Q: What is the starting design, and how does it sit on its target?

Target, a CXXC motif containing zinc binding protein from Amniota: MGKIALQLKATLENVTNLRPVGEDFRWYLKMKCGNCGEISEKWQYIRLMDSVALKGGRGSASMVQKCKLCARENSIDILSSTIKAYNAEDNEKFKTIVEFECRGLEPVDFQPQDWTDYDEKAQESVGIFEVTHQFVKC

Starting design, a 76-residue minibinder: MDWQEKYSEGRELLKNGEIDAAENYFVSEVKKAALDEEVKEEAEEILDKAKEYLKEGEHIQSLFYFMDALREAYGQ

Modelled complex:
Amino acid sequence: MGKIALQLKATLENVTNLRPVGEDFRWYLKMKCGNCGEISEKWQYIRLMDSVALKGGRGSASMVQKCKLCARENSIDILSSTIKAYNAEDNEKFKTIVEFECRGLEPVDFQPQDWTDYDEKAQESVGIFEVTHQFVKC
Amino acid sequence: MDWQEKYSEGRELLKNGEIDAAENYFVSEVKKAALDEEVKEEAEEILDKAKEYLKEGEHIQSLFYFMDALREAYGQ
């Protein structure tokens, strides 16, 4: 059991306050089983609105999944209080944008979406470029 | 056909200021890809949220929902 931070680094053009809104935002991840190392073949997603009770009164998680290879029951939870916007001041620096509580499901890849915004008031193109990410144990 | 190409096309329309065209493009491509009635219903709910954000000028948030709708329709 442990926390993993997802850090984002991007080049911003005329954009600030990049964060998902809503409990139905889909965090697309590839997951690794912490017991046997099996990595999911397909992208999976977790959402704040999804909640699964953990056995033994240990609270809840965003996803519970039995490993297809070793049959271990794993879970991962989005720590809602850790969700942060990526702002103009963060430009070209890694910043933690969310943390996960991991009980055997370990995120190993995040598919950053091409994020663009059109600013009708300024009538300028906006953009997010050179998006990279990393996961850090914390 | 890959949902990512459709997403890129609709996003470019939005970046170019073609807001109505972008919306129509996303809606059309989602409906064409969603063959199952249950998938259609879920994708339409997602599209409704995307349209709401788009009307409010929240283009980044609308794009998140348009992408979700495409991925739902394509089973991705």
């Amino acid at each position: 059991m442990g926390k993993i931070a997802l850090q984002l680094k991007a080049t911003l053009e005329n954009v600030t306050n990049l964060r998902p809104v809503g409990e139905d935002f889909r965090w697309y991840l590839k997951m690794k089983c912490g017991n046997c190392g099996e990595i999911s073949e397909k992208w999976q997603y977790i959402r704040l609105m999804d909640s699964v009770a953990l056995k033994g009164g240990r609270g809840s998680a965003s996803m519970v999944q039995k490993c297809k290879l070793c049959a271990r029951e794993n879970s991962i939870d989005i720590l809602s209080s850790t969700i942060k916007a990526y702002n103009a001041e963060d430009n070209e620096k890694f910043k933690t944008i969310v943390e996960f509580e991991c009980r055997g499901l370990e995120p190993v890849d995040f598919q950053p979406q091409d994020w663009t915004d059109y600013d009708e008031k300024a009538q300028e193109s906006v953009g997010i470029f050179e998006v990279t990410h990393q996961f850090v144990k914390c | 056909m890959d949902w990512q190409e459709k997403y890129s096309e609709g996003r470019e329309l939005l970046k170019n200021g073609e807001i109505d065209a972008a919306e129509n493009y996303f809606v059309s491509e989602v409906k064409k890809a969603a063959l199952d009635e249950e998938v259609k219903e879920e994708a339409e709910e997602i599209l409704d949220k995307a349209k709401e954000y788009l009307k409010e000028g929240e283009h980044i948030q609308s794009l998140f929902y348009f992408m979700d709708a495409l991925r739902e329709a394509y089973g991705q």

A: The binder's fourth helix supplies most of the interface, meeting the target around Val21 to Tyr28 and Gln111 to Glu120. Helix 3 adds salt bridges, and helix 1 rests against target Asp114 and Thr116. All structures and outcomes here come from computation, not from measurement. Each trial mutates the best binder so far, called the baseline.

Q: Does Gln61Asn with Arg71Lys compromise binding relative to the start?

A: Yes, it is predicted to. On helix 4, Gln61 hydrogen-bonds to the backbone of target Arg19 and Val21, while Arg71 lies against target Tyr28 and bonds to Gln111. The shorter replacements may not reach these partners, though the variant has no reliable pose to check.

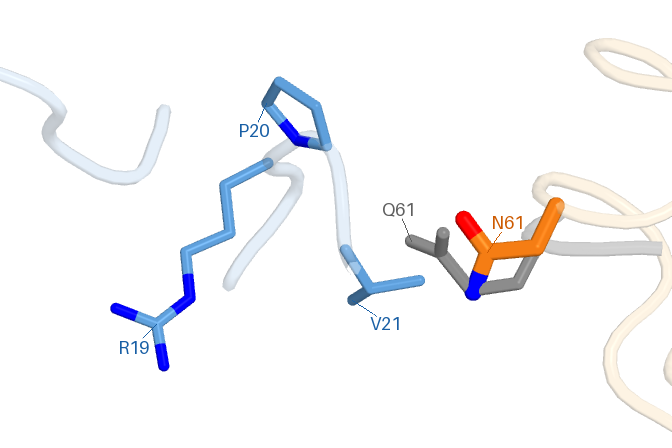
Gln61Asn near target Arg19, Pro20 and Val21, with the old side chain gray, the new one orange and target residues blue. Dashes in these pictures mark polar contacts in a single prediction; the discussion ignores those that don't recur across predictions.

Q: What is the expected affinity change for Phe64Met with Met67Gln?

A: An increase, making this the baseline. Both helix 4 positions keep their target partners: Phe25 and Trp115 for Met64, Gln113 for Gln67. Flexible methionine may fit the aromatic pair better, and glutamine may suit a polar neighbour. The contacts don't explain the gain, however, and binder His59 and Gln61 even lose some.

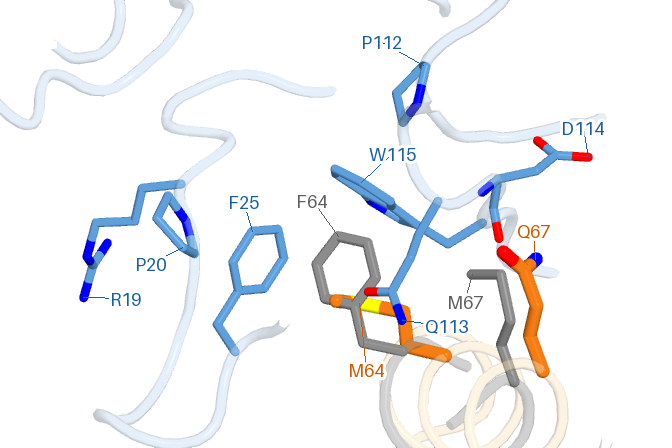
Phe64Met and Met67Gln with target Phe25, Gln113 and Trp115.

Q: How would you categorise Tyr53Trp with Asp68Ser: affinity-enhancing, reducing or neutral?

A: Strongly affinity-reducing, by prediction. Tyr53 on helix 3 has no lasting target contact, but Asp68 on helix 4 sits against target Arg26 and hydrogen-bonds to Tyr28. Removing a carboxylate beside that arginine is a plausible cause, although the variant cannot be placed with confidence.

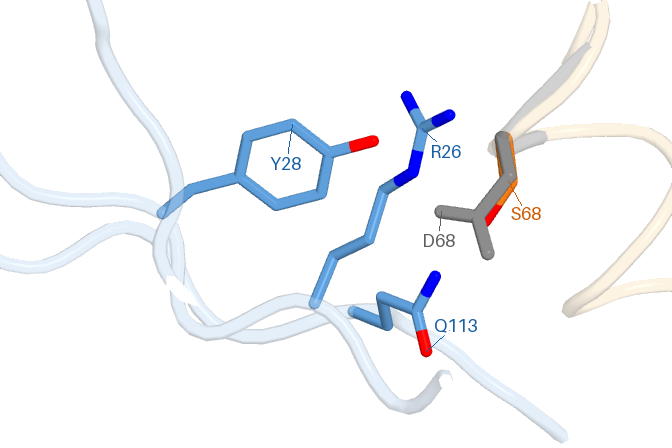
Asp68Ser overlaid on the baseline pose, with target Arg26, Tyr28 and Gln113.

Q: Is the variant with Glu42Trp and Ile60Trp worse at binding than the baseline?

A: Yes, it is modelled as far worse, with no dependable pose. Glu42 on helix 3 normally forms a salt bridge with target Arg26, and Ile60 on helix 4 nestles against target Trp115 and Asp117. Tryptophan removes the charge at one site and may crowd the other.

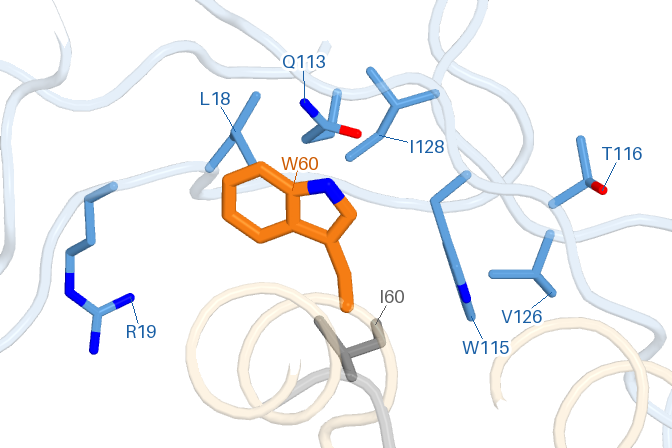
Ile60Trp among target Leu18, Trp115 and Thr116.

Q: Does Lys49Tyr with Asp68Phe make a stronger or weaker binder?

A: Much weaker, in the prediction. Lys49 on helix 3 gives up the charge that pairs with target Asp24, and phenylalanine cannot reproduce Asp68's hydrogen bond to target Tyr28. No clear pose emerges, but aromatic rings seem poor substitutes at these polar sites.

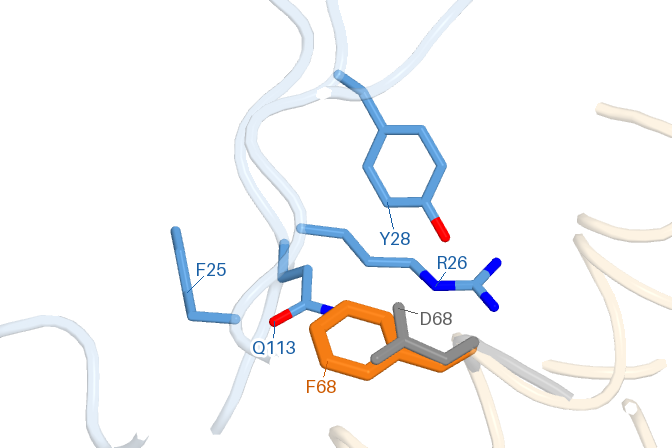
Asp68Phe overlaid on the baseline pose, with target Arg26 and Tyr28.

Q: Does Trp3Phe with Ile60Leu compromise binding?

A: Yes, predicted binding falls sharply and the pose becomes uncertain. Trp3 on helix 1 only grazes target Gln111, whereas Ile60 sits against target Trp115 and Asp117. Isoleucine's particular branching may matter, or Trp3 may support the binder's own fold.

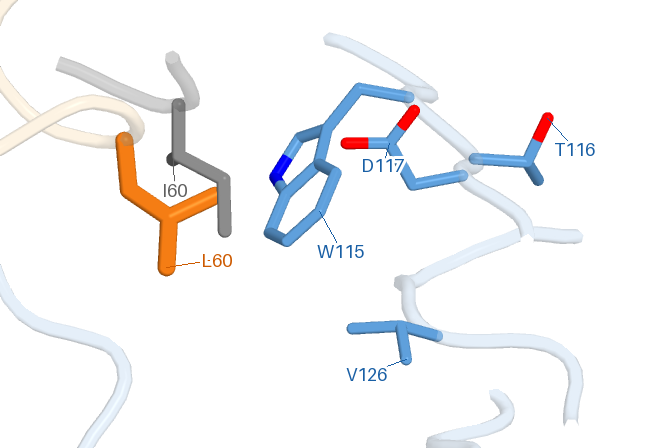
Ile60Leu beside target Trp115, Thr116 and Asp117.

Q: What affinity change is expected from Lys49Ser with Gln67Asn?

A: A large decrease, with no trustworthy pose. Serine cannot keep Lys49's salt bridge to target Asp24, and asparagine shortens the side chain resting on target Gln113. The lost charge is a reasonable suspect, though it isn't isolated.

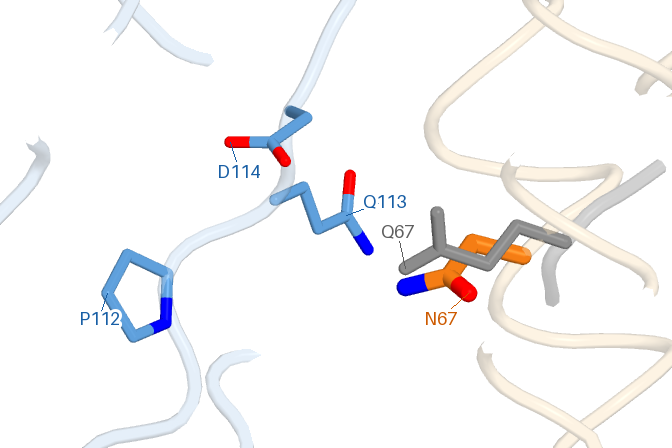
Gln67Asn near target Pro112, Gln113 and Asp114.

Q: Is Lys49Ser with Gln67Ala affinity-enhancing, reducing or neutral?

A: Strongly affinity-reducing, as computed, and again hard to place. Alanine offers target Gln113 little to lean on. Every variant so far that lacks Lys49 fares badly, which suggests that its pairing with target Asp24 matters.

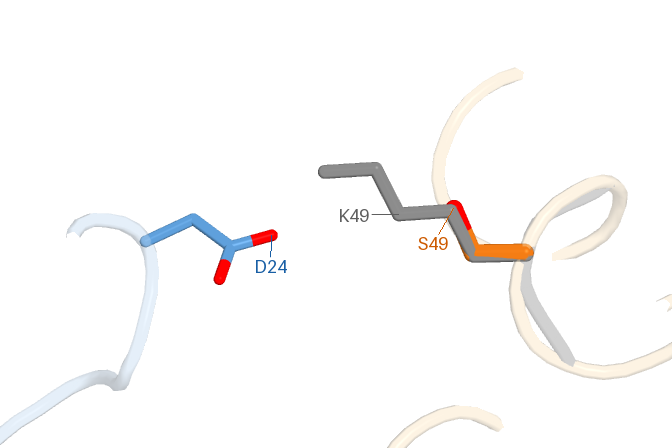
Lys49Ser overlaid on the baseline pose, with target Asp24.

Q: Is Ile60Ser with Arg71Lys worse at binding than the baseline?

A: Yes, predicted to be far worse, with the pose unresolved. Serine removes most of the hydrophobic surface facing target Trp115. Lysine keeps the positive charge but lacks arginine's flat guanidinium group, which probably suits target Tyr28 and Gln111.

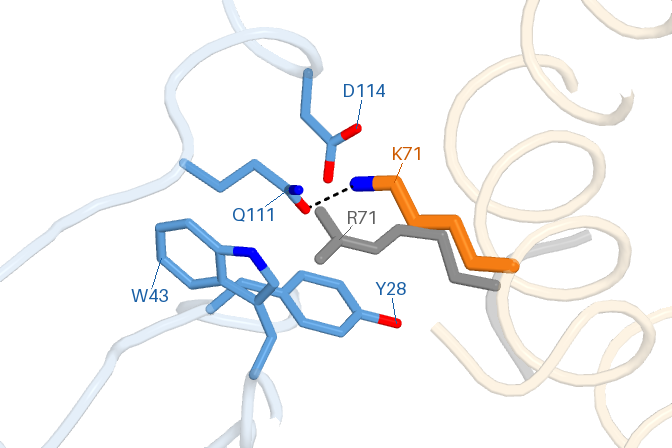
Arg71Lys with target Tyr28, Trp43 and Gln111.

Q: Is the variant with Arg11Leu and Leu14Phe a stronger or weaker binder?

A: Much weaker, the prediction says, and it has no settled pose. On helix 1, Arg11 hydrogen-bonds to target Thr116, while Leu14 makes no consistent contact. A leucine side chain cannot supply that bond, and the bulkier Phe14 may disturb helix packing.

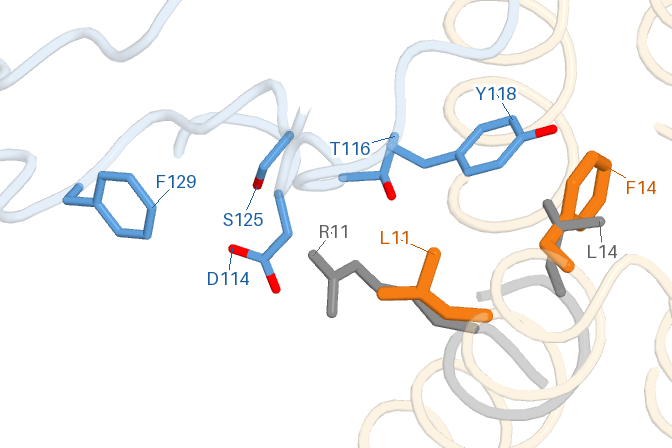
Arg11Leu and Leu14Phe near target Asp114, Thr116 and Tyr118.

Q: Does Ile46Glu with Gln76Trp compromise binding?

A: Yes, severely in the model. Ile46 on helix 3 only brushes target Arg26, and the terminal Gln76 hardly reaches target Tyr28 and Trp43. With no reliable pose for the variant, these faint contacts don't explain the loss.

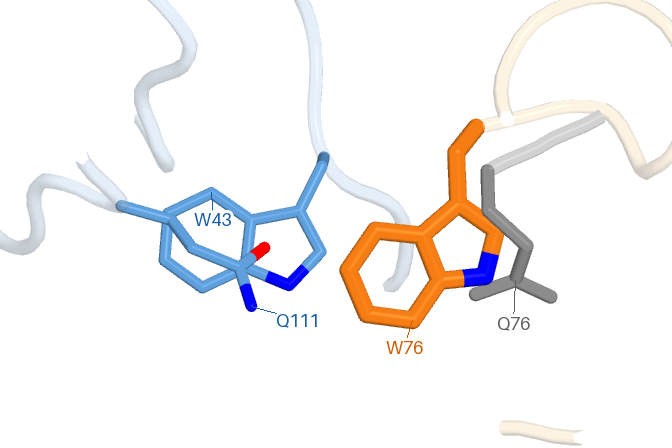
Gln76Trp overlaid on the baseline pose, with target Trp43 and Gln111.

Q: What is the expected affinity change for Arg11Met with Leu63Gln?

A: A large decrease. Both positions face target Thr116, Arg11 with a hydrogen bond and Leu63, on helix 4, with a glancing touch. Methionine forfeits that bond, which may contribute, but the pose is too uncertain to show what Gln63 does.

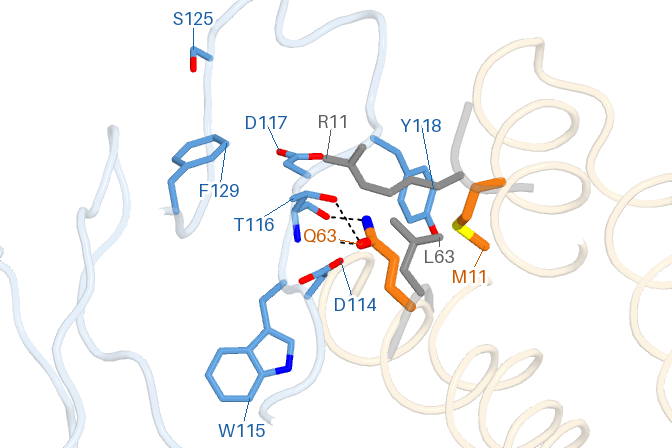
Arg11Met and Leu63Gln around target Asp114, Trp115 and Thr116.

Q: How would you categorise Tyr53Trp with Leu63Asn?

A: Strongly affinity-enhancing, by prediction, and both mutations join the baseline. Where leucine only skimmed target Thr116, Asn63 hydrogen-bonds to its backbone. Binder Tyr7 and Gln67 also gain hydrogen bonds to target Asp114. Trp53, like the tyrosine before it, has no steady contact, so a short amide meeting the target's strand is the likelier explanation, though neither mutation is tested alone.

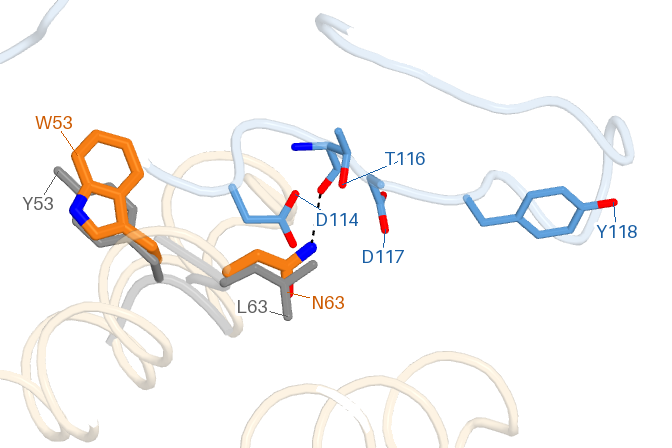
Leu63Asn and Tyr53Trp, with target Asp114, Thr116 and Asp117.

Q: Is Lys49Tyr with Arg71Gln worse at binding than this baseline?

A: Yes, computed to be far worse, without a credible pose. Tyrosine cannot form the salt bridge to target Asp24, and glutamine may be too short to span target Tyr28 and Gln111 as Arg71 does.

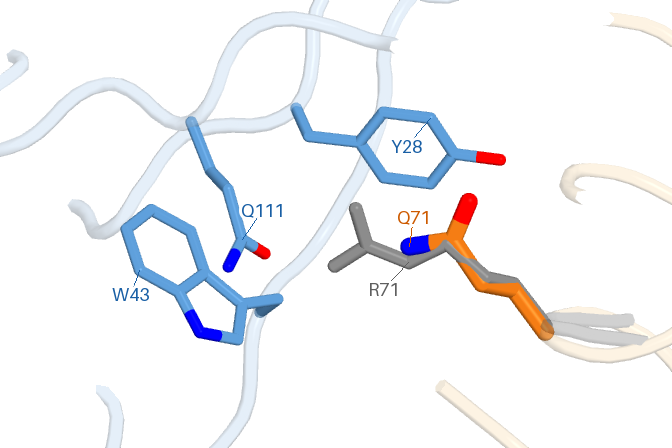
Arg71Gln overlaid on the baseline pose, with target Tyr28 and Gln111.

Q: Does Ile46Tyr with Asp68Glu give a stronger or weaker binder?

A: A much weaker one, as modelled. Tyr46 gains a hydrogen bond to target Arg26, and Glu68 forms a salt bridge with it, keeping the bond to target Tyr28 but losing the one to Gln113. The binder shifts, however, and its Glu42 and Lys49 lose their salt bridges. The longer side chains seem to win local contacts at the expense of the wider fit.

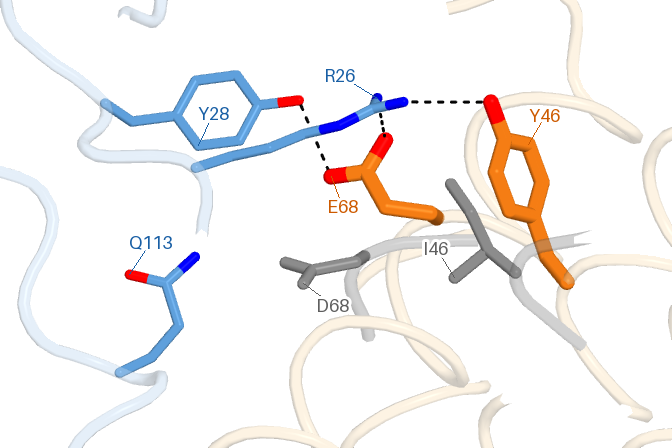
Asp68Glu and Ile46Tyr with target Arg26, Tyr28 and Gln113.

Q: Does Ile60Gly with Arg71His compromise binding?

A: Yes, the predicted loss is large. Gly60 scarcely meets target Trp115 and Thr116, where isoleucine packed, and His71 stays on target Tyr28 but loses the bond to Gln111. The binder moves, and its Arg11 and Gln67 lose hydrogen bonds too, suggesting that one or both original side chains help position it.

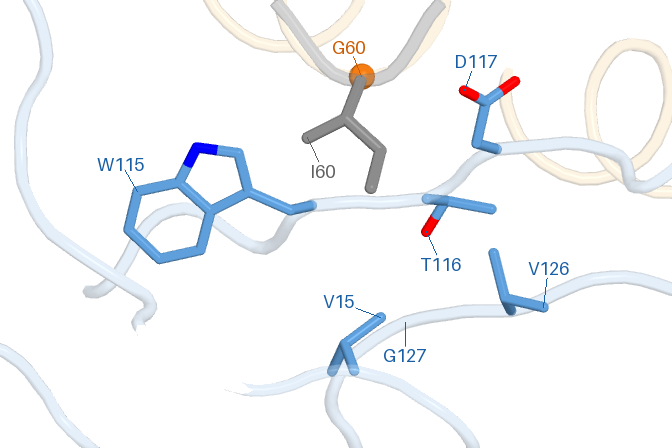
Ile60Gly beside target Trp115, Thr116 and Asp117.

Q: What affinity change is expected for Tyr65Arg with Gln67Asn?

A: An increase, so both carry forward. On helix 4, Tyr65 hydrogen-bonds to target Asp24; Arg65 makes a salt bridge there and also bonds to the backbone of target Val21, against which binder Trp53 now settles. Asn67 gives up glutamine's contacts with target Gln113 and Asp114, so arginine's match to the acidic loop plausibly outweighs that loss.

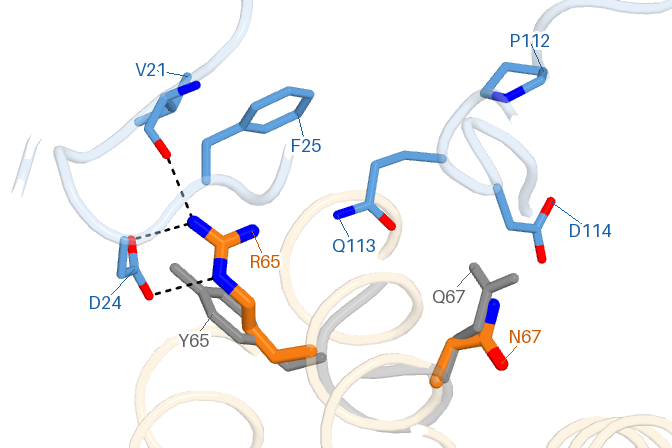
Tyr65Arg and Gln67Asn with target Val21, Asp24, Gln113 and Asp114.

Q: Is Glu42Lys with Glu72Met affinity-enhancing, reducing or neutral?

A: Strongly affinity-reducing in the prediction, so the baseline stands. Glu42 now pairs with target Arg47, and Glu72 on helix 4 with target Arg26. Reversing one charge and removing the other probably spoils the match to these arginines, though no firm pose shows it.

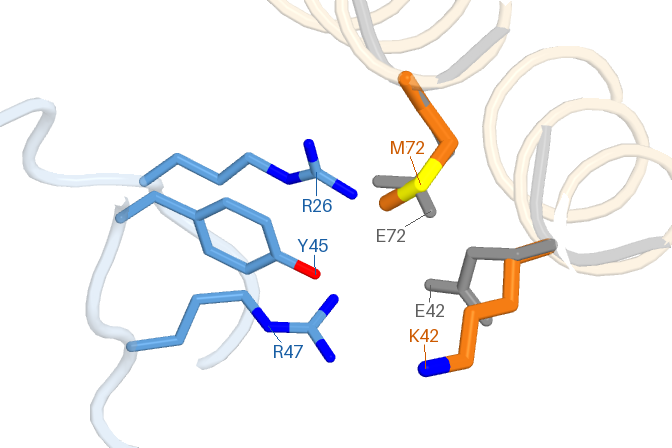
Glu42Lys and Glu72Met overlaid on the baseline pose, with target Arg26 and Arg47.

Q: Which design is best overall?

A: The one carrying Tyr53Trp, Leu63Asn, Phe64Met, Tyr65Arg and Met67Asn, the last by way of glutamine. It is predicted to bind far better than the start, with a confidently modelled interface.

Its sequence: MDWQEKYSEGRELLKNGEIDAAENYFVSEVKKAALDEEVKEEAEEILDKAKEWLKEGEHIQSNMRFNDALREAYGQ

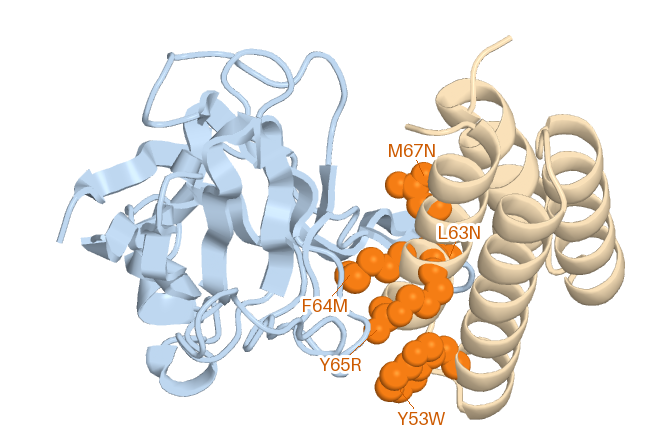
The final complex, with the target pale blue, the binder pale orange and side chains that differ from the start as orange spheres.

Q: What does this target want from a binder?

A: The predictions favor a small hydrophobic centre on helix 4, with Ile60 and Met64 against target Trp115 and Met64 also on target Phe25. Around it they favor polar side chains of the appropriate length: Asn63 for the backbone of target Thr116, Asp68 for target Tyr28 and Gln113, and Arg71 for target Tyr28 and Gln111. From helix 1, Tyr7 and Arg11 engage target Asp114, with Arg11 also reaching Thr116.

They also favor complementary charges: binder Lys49 and Arg65 at target Asp24, and binder Glu42 and Glu72 at target Arg47 and Arg26. They disfavor removing those charges, replacing Arg11 or Arg71, reshaping Ile60, or adding contacts that displace the binder. Because the mutations come in pairs, each position's share remains an inference.